# Self-Study: Reading a Binder Interface on a DsrH Family Protein

The target is a DsrH family protein from Methanothrix, and the binder is an 84-residue minibinder. All structures and binding results given here were computed by a model; nobody has measured them.

Target sequence: MGPVVFLVDSPPYSYERAFGALNAAAVCLPIGSAVALYADGVYLALADQRGHLAGLLYAYPEIDVFAHEPSMAERGLLSCDLLDRVEMLDDLEFVERIKSFRAMVVM

Starting binder sequence: PTLQEKQLDLIDRFFDLVDEVEDEEEAQYAKYVFFSTLGYSKLREDGQSGYSFDLDKAVEELKKFPNPSKKLLEFFKDVKKILS

In silico complex, binder last:
Amino acid sequence: MGPVVFLVDSPPYSYERAFGALNAAAVCLPIGSAVALYADGVYLALADQRGHLAGLLYAYPEIDVFAHEPSMAERGLLSCDLLDRVEMLDDLEFVERIKSFRAMVVM
Amino acid sequence: PTLQEKQLDLIDRFFDLVDEVEDEEEAQYAKYVFFSTLGYSKLREDGQSGYSFDLDKAVEELKKFPNPSKKLLEFFKDVKKILS
Repeated sequence: MGPVVFLVDSPPYSYERAFGALNAAAVCLPIGSAVALYADGVYLALADQRGHLAGLLYAYPEIDVFAHEPSMAERGLLSCDLLDRVEMLDDLEFVERIKSFRAMVVM
Repeated sequence: PTLQEKQLDLIDRFFDLVDEVEDEEEAQYAKYVFFSTLGYSKLREDGQSGYSFDLDKAVEELKKFPNPSKKLLEFFKDVKKILS
């Protein structure tokens, strides 16, 4: 039983799915888990998270978080105040990182 | 067994079942349903009451796929019993 990556591709402000992804990643910590931020999901990388999403990110620092850098750039987010823990990956690095997991779950 | 031990057993059983699903869209949706259910069960244990995932509705959506996996549908009944 190997590690699982949860792909978040929708913004956090209106979405149970981002919240679900973080909680699922927390459950999967014993087998290894990460959250991958892509497209509109990259807004989760902003330091100014509100409410319960900020609380979850704080409570589970062991969850690896990585973001698709081109998605960040397209949205003008590379100059924003970002969460320290988010690793930014280019296209190739992002795909290769996801391939290293047992499974990818689109949330 | 602890909740964590139950969750890990369910994850192992789930991967055995979903790996046999040939329809890639069905398999991805089943993963979404299963791991969303796990996330919700953690929320409930942590005392968070404002969030929910409707497993019954999600299972009804699974039934709409062409030739849906009967083993997965039966598995989700066990998930509901174990995690509720």

In its modelled pose, the starting design lays two helices and a loop against the target. From helix 1, binder F15 rests against target V4, R102 and A103, while binder D19 forms a salt bridge with target R102. From helix 2, binder F35 meets target F6, C28 and V105, and binder K42 hydrogen-bonds to target Y60. In the loop, binder Y51 lies against target F19 and H52. This design is the first parent sequence. Each variant below is compared with the parent sequence of its moment, and a replacement is carried forward only if it becomes part of a new parent.

## 1. Y51F

Problem: Binder residue 51 sits in the loop. In what direction, if any, would Y51F move predicted binding to the target?

Solution: No direction; it is predicted to stay put, and the parent sequence is unchanged. Y51 lies against target F19 and H52; F51 keeps F19 and touches Y15 instead of H52. The replacement removes a hydroxyl but keeps the aromatic ring, which may be the part that matters here.

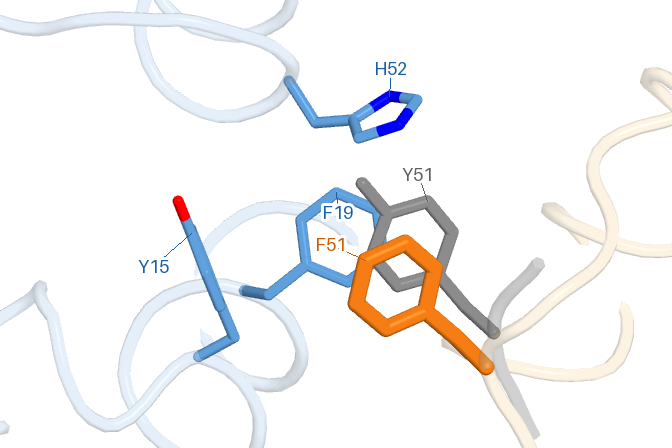
Close-up of Y51F, with the old side chain in gray, the new one in orange and target residues Y15, F19 and H52 in blue. Here and below, any dashes link polar atoms that lie close in one sampled model; some don't hold up in repeat predictions, and the text doesn't count them.

## 2. Q4M

Problem: Binder residue 4 is near the start of helix 1. In a hypothetical where the parent sequence acquires Q4M, which direction would binding move?

Solution: Probably nowhere; the prediction stays flat, and the parent sequence is kept. Q4 only grazes target P30, and so does M4. With so light a contact, exchanging a polar side chain for a hydrophobic one plausibly has little to act on.

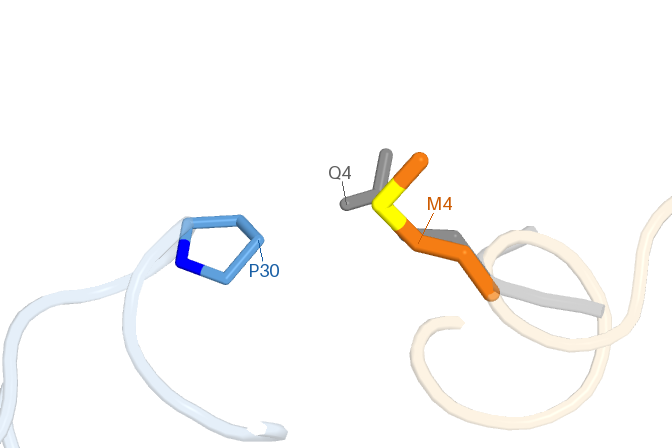
Close-up of Q4M beside target residue P30.

## 3. Q48N

Problem: Binder residue 48 is in the loop, not far from Y51. Does Q48N reduce the binder's affinity for the target?

Solution: No, predicted affinity seems steady, and the parent sequence stays as it is. Both side chains make only slight contact with target H52. Asparagine is shorter than glutamine but carries the same polar amide group, which may be why little changes.

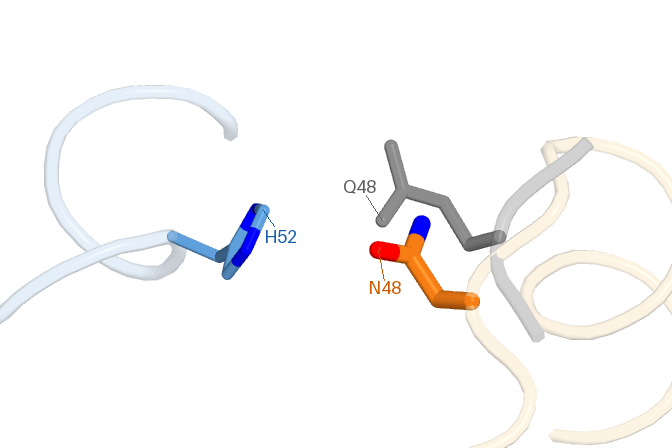
Close-up of Q48N beside target residue H52.

## 4. D12E

Problem: Binder residue 12 is on helix 1. What does D12E do to predicted binding?

Solution: It strengthens binding, according to the model, so E12 joins the parent sequence. The contacts do not explain why: D12 lies against target M1, and E12 does the same. Glutamate keeps the negative charge on a slightly longer side chain, but whether that extra length is the cause remains open.

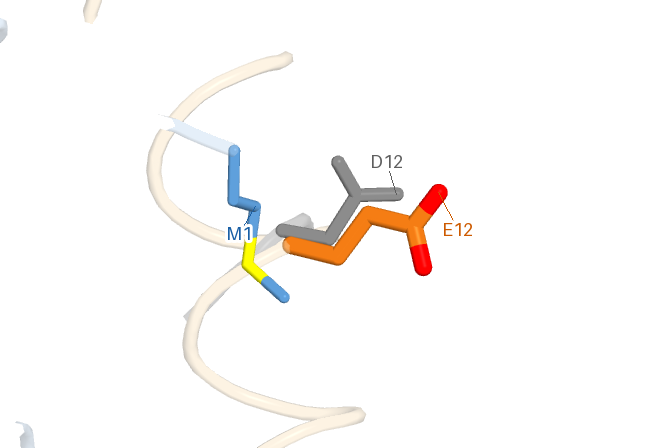
Close-up of D12E beside target residue M1.

## 5. Y51V

Problem: Return to the loop, now with E12 in the parent sequence. Please excuse the basic question, but what does Y51V do to predicted affinity for the target?

Solution: Reduces it, so the parent sequence keeps Y51. The tyrosine lies against target F19, whereas V51 touches E16 instead. Elsewhere, binder Q28 loses its hydrogen bond to the backbone of target M104. Valine is smaller and has no aromatic ring, so it probably makes a poorer partner for F19.

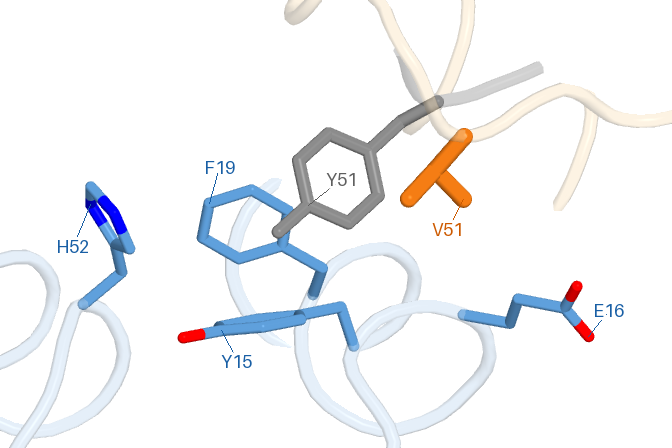
Close-up of Y51V with target residues Y15, E16, F19 and H52.

## 6. Q48M

Problem: Consider Q48M, in the same loop. Does it raise, lower or preserve predicted binding to the target?

Solution: Lowers it, and the parent sequence keeps Q48. In this parent, Q48 rests against target F19 and hydrogen-bonds to target H52. M48 still touches H52, but methionine cannot replace that hydrogen bond, a likely part of the loss. Elsewhere, binder Y40 gains a hydrogen bond to the backbone of target E16, while binder K42 loses its contact with target N23.

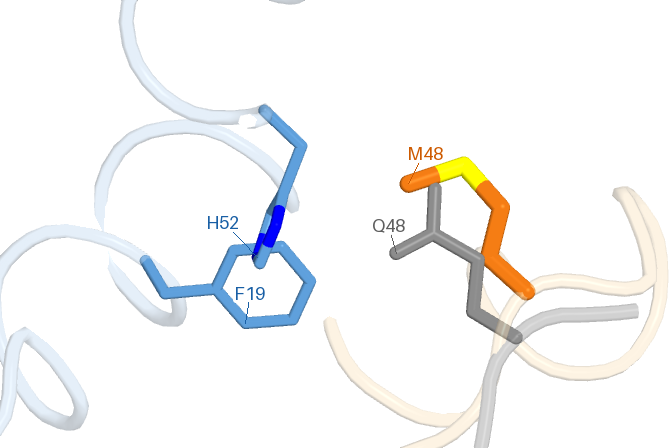
Close-up of Q48M with target residues F19 and H52.

## 7. F35H

Problem: Binder residue 35 is on helix 2. In what direction, if any, would F35H move predicted binding?

Solution: Downward, and by a large margin; the parent sequence keeps F35. The phenylalanine sits against target F6, C28 and V105. For H35 the model settles on no reliable placement, so its contacts cannot be read. Histidine is also aromatic but more polar, which probably suits these largely hydrophobic neighbours badly.

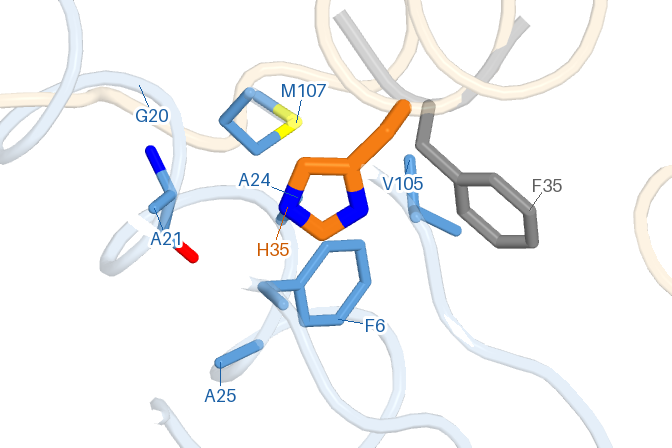
Close-up of F35H, laid onto the earlier design's pose, with target residues F6, G20, A21, A24, A25, V105 and M107.

## 8. Q48V

Problem: In a hypothetical where the parent sequence acquires Q48V, which direction would binding move?

Solution: Downward, most likely, so Q48 stays in the parent sequence. V48 just brushes target F19, and the hydrogen bond to target H52 is gone. Valine is shorter and has no polar group to offer H52, a plausible reason for the drop. Binder Q28 also loses its hydrogen bond to the backbone of target M104, although binder Y40 gains one to the backbone of target E16.

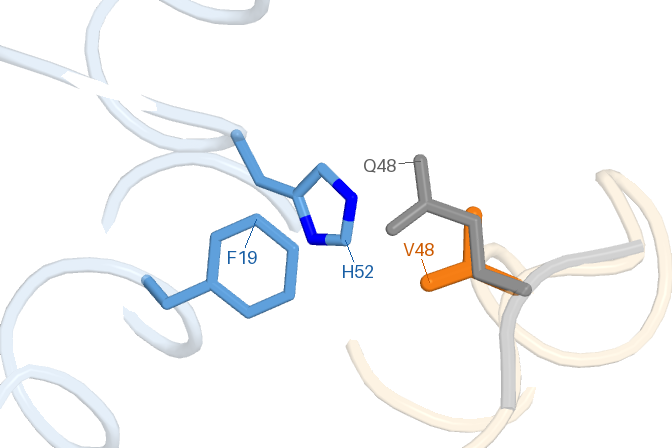
Close-up of Q48V with target residues F19 and H52.

## 9. F35R

Problem: Does F35R, on helix 2, reduce the binder's affinity for the target?

Solution: Yes, predicted affinity seems to decrease, and greatly; F35 remains in the parent sequence. Again the model gives no dependable pose, so there are no new contacts to compare with those to target F6, C28 and V105. A positive charge is probably unwelcome in such hydrophobic surroundings.

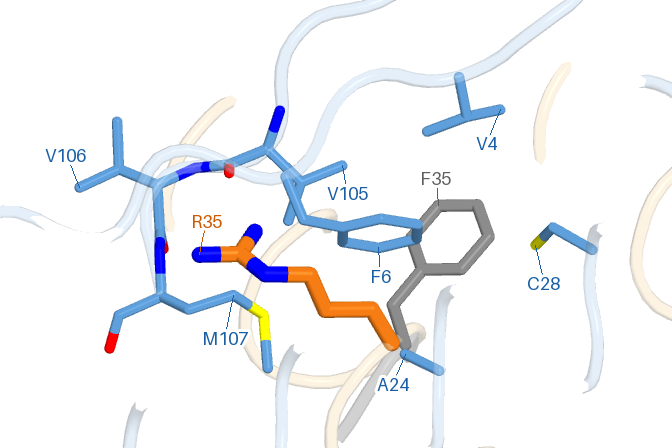
Close-up of F35R, laid onto the earlier design's pose, with target residues V4, F6, A24, C28, V105, V106 and M107.

## 10. Q28Y

Problem: Binder residue 28 is on helix 2. What does Q28Y do to predicted binding?

Solution: It weakens binding in the model, and the parent sequence keeps Q28. The glutamine side chain hydrogen-bonds to the backbone of target M104. Y28 lies against target V106 instead, and binder F15 gains contact with target M1. The new contacts apparently do not make up for the lost hydrogen bond.

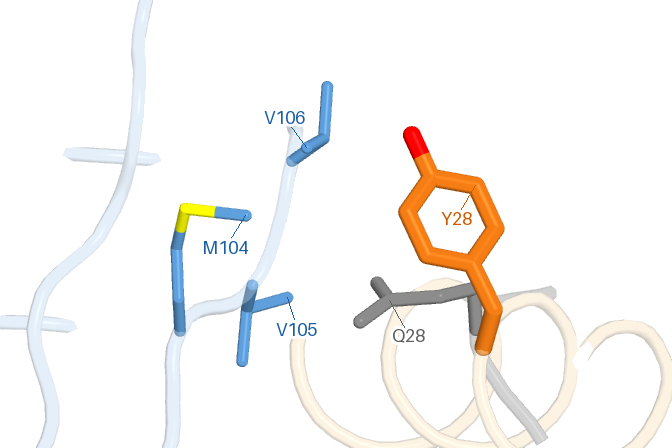
Close-up of Q28Y with target residues M104, V105 and V106.

## 11. Q7I

Problem: Binder residue 7 is on helix 1. Please excuse another basic question, but what does Q7I do to predicted affinity for the target?

Solution: Reduces it, so Q7 stays in the parent sequence. Both side chains rest against target V27, so the local contact does not explain the result. The changes lie elsewhere: binder L8 loses target P30, K42 loses N23, and Q28 loses its hydrogen bond to the M104 backbone, while binder I11 gains target I31. The replacement may disturb how the binder sits.

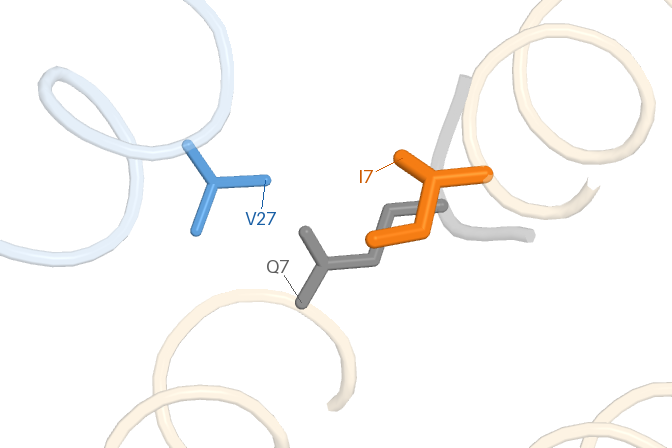
Close-up of Q7I beside target residue V27.

## 12. Q4N

Problem: Consider Q4N, near the start of helix 1. Does it raise, lower or preserve predicted binding to the target?

Solution: Lowers it, and the parent sequence keeps Q4. The shorter N4 loses even the light touch on target P30. Around it, binder Q7 loses target V27, L8 loses P30 and K42 loses N23; binder P1 gains Y60, L3 gains V27 and I11 gains I31. This reshuffling may matter more than residue 4's own small contact.

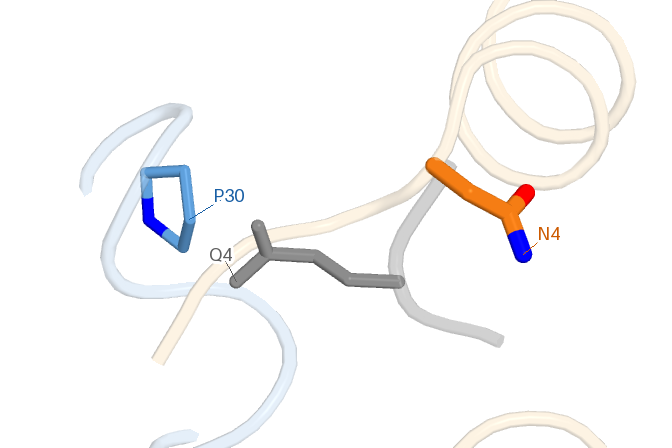
Close-up of Q4N beside target residue P30.

## 13. D19A

Problem: Binder residue 19 is on helix 1. In what direction, if any, would D19A move predicted binding?

Solution: Downward, so the parent sequence keeps D19. The aspartate forms a salt bridge with target R102; A19, with no charge, has no steady contact with the target. Losing that charge pairing is the likely main cost, though binder Q28's hydrogen bond to the M104 backbone and K42's contact with target N23 disappear too.

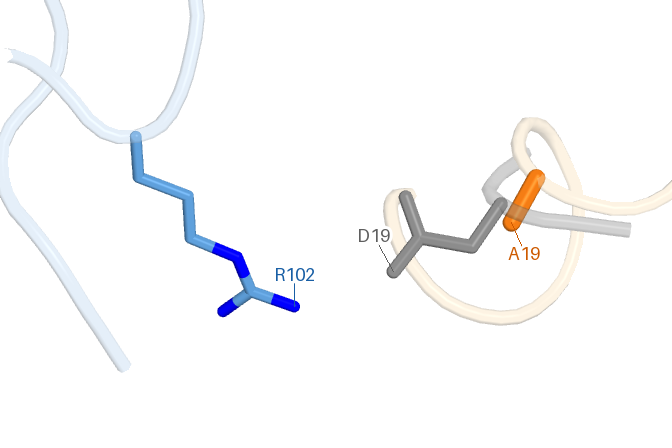
Close-up of D19A beside target residue R102.

## 14. K31R

Problem: Binder residue 31 is on helix 2. In a hypothetical where the parent sequence acquires K31R, which direction would binding move?

Solution: Probably nowhere; the prediction is flat, and K31 stays in the parent sequence. Both side chains lie against target V105. Both are also long and positively charged, which fits the lack of change.

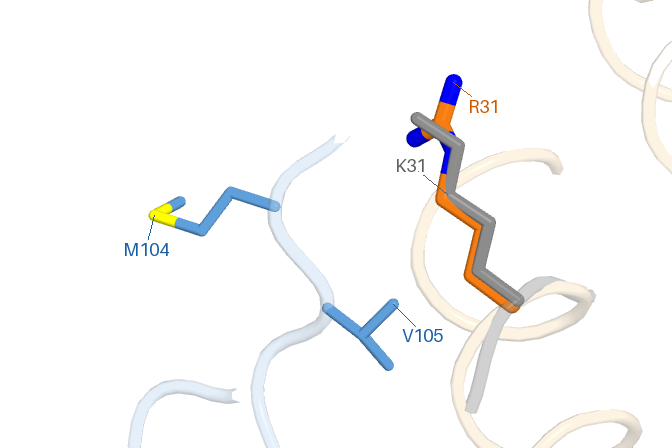
Close-up of K31R with target residues M104 and V105.

## 15. G39A

Problem: Binder residue 39 is on helix 2. Does G39A reduce the binder's affinity for the target?

Solution: No, predicted affinity seems to increase, so A39 joins E12 in the parent sequence. G39 makes only faint contact with target N23 and A24, while A39 rests against G20, N23 and A24. The added methyl group probably supplies useful contact. Binder K42 also gains a hydrogen bond to target N23, and Y51 gains contact with target G20.

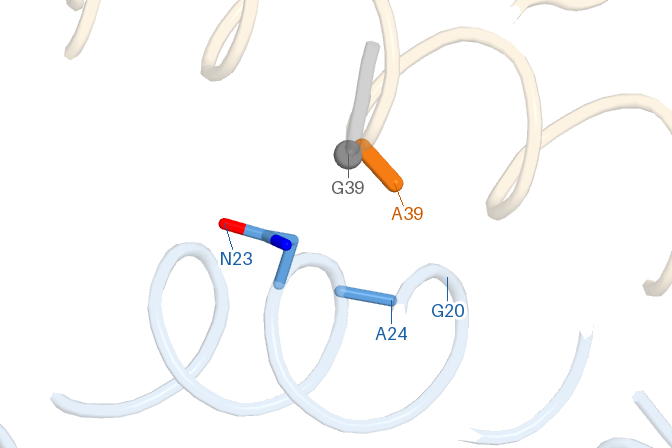
Close-up of G39A with target residues G20, N23 and A24.

## 16. Q7R

Problem: Residue 7 again, now with A39 in the parent sequence. What does Q7R do to predicted binding?

Solution: Nothing notable; predicted binding holds steady, and the parent sequence keeps Q7. R7 still lies against target V27. Binder Q4 gains a hydrogen bond to the V27 backbone, while K42 loses its hydrogen bond to target N23 and its contacts with A26 and Y60. These gains and losses may roughly cancel.

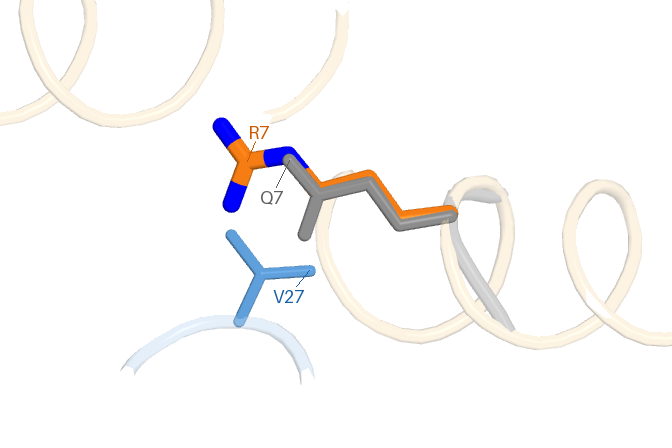
Close-up of Q7R beside target residue V27.

## The final design

The overall best is the parent sequence left after the last variant: the starting design with D12E and G39A. It is predicted to bind far better than the start.

Final binder sequence: PTLQEKQLDLIERFFDLVDEVEDEEEAQYAKYVFFSTLAYSKLREDGQSGYSFDLDKAVEELKKFPNPSKKLLEFFKDVKKILS

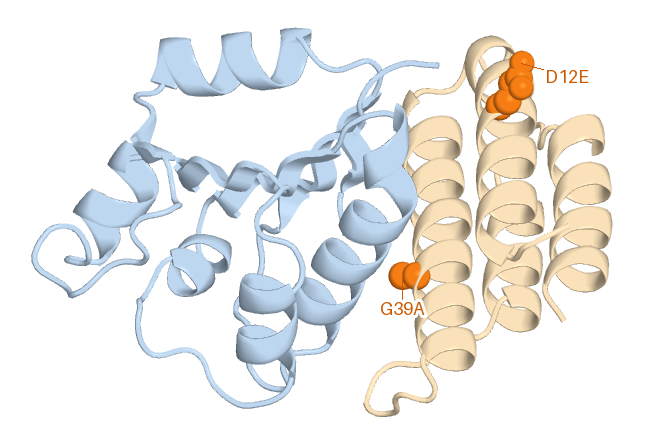
The whole final complex, with the target in pale blue, the binder in pale orange, and the side chains that differ from the start as orange spheres.

## What this target wants from a binder

The predictions favor a hydrophobic aromatic at binder position 35, against target F6, C28 and V105. Histidine and arginine both fare far worse there; other hydrophobic side chains are untried. Position 51 favors an aromatic near target F19: phenylalanine matches tyrosine, but valine does not.

Polar and charged partners matter at the edges. Position 19 favors a negative charge facing target R102. Position 28 favors glutamine, which reaches the M104 backbone, over tyrosine. Position 48 favors a polar amide near target H52, since asparagine holds steady while methionine and valine lose ground.

Position 39 favors alanine over glycine beside target G20, N23 and A24; nothing larger is tested. Position 12 favors glutamate over aspartate near target M1, for reasons the contacts leave unclear. Position 31 accepts either lysine or arginine.

Positions 4 and 7 call for caution. Methionine is tolerated at 4 but asparagine is not, and arginine is tolerated at 7 but isoleucine is not, although arginine was tried in a later parent. Above all, the predictions advise against putting polar or charged groups at position 35, or giving up the charge at 19.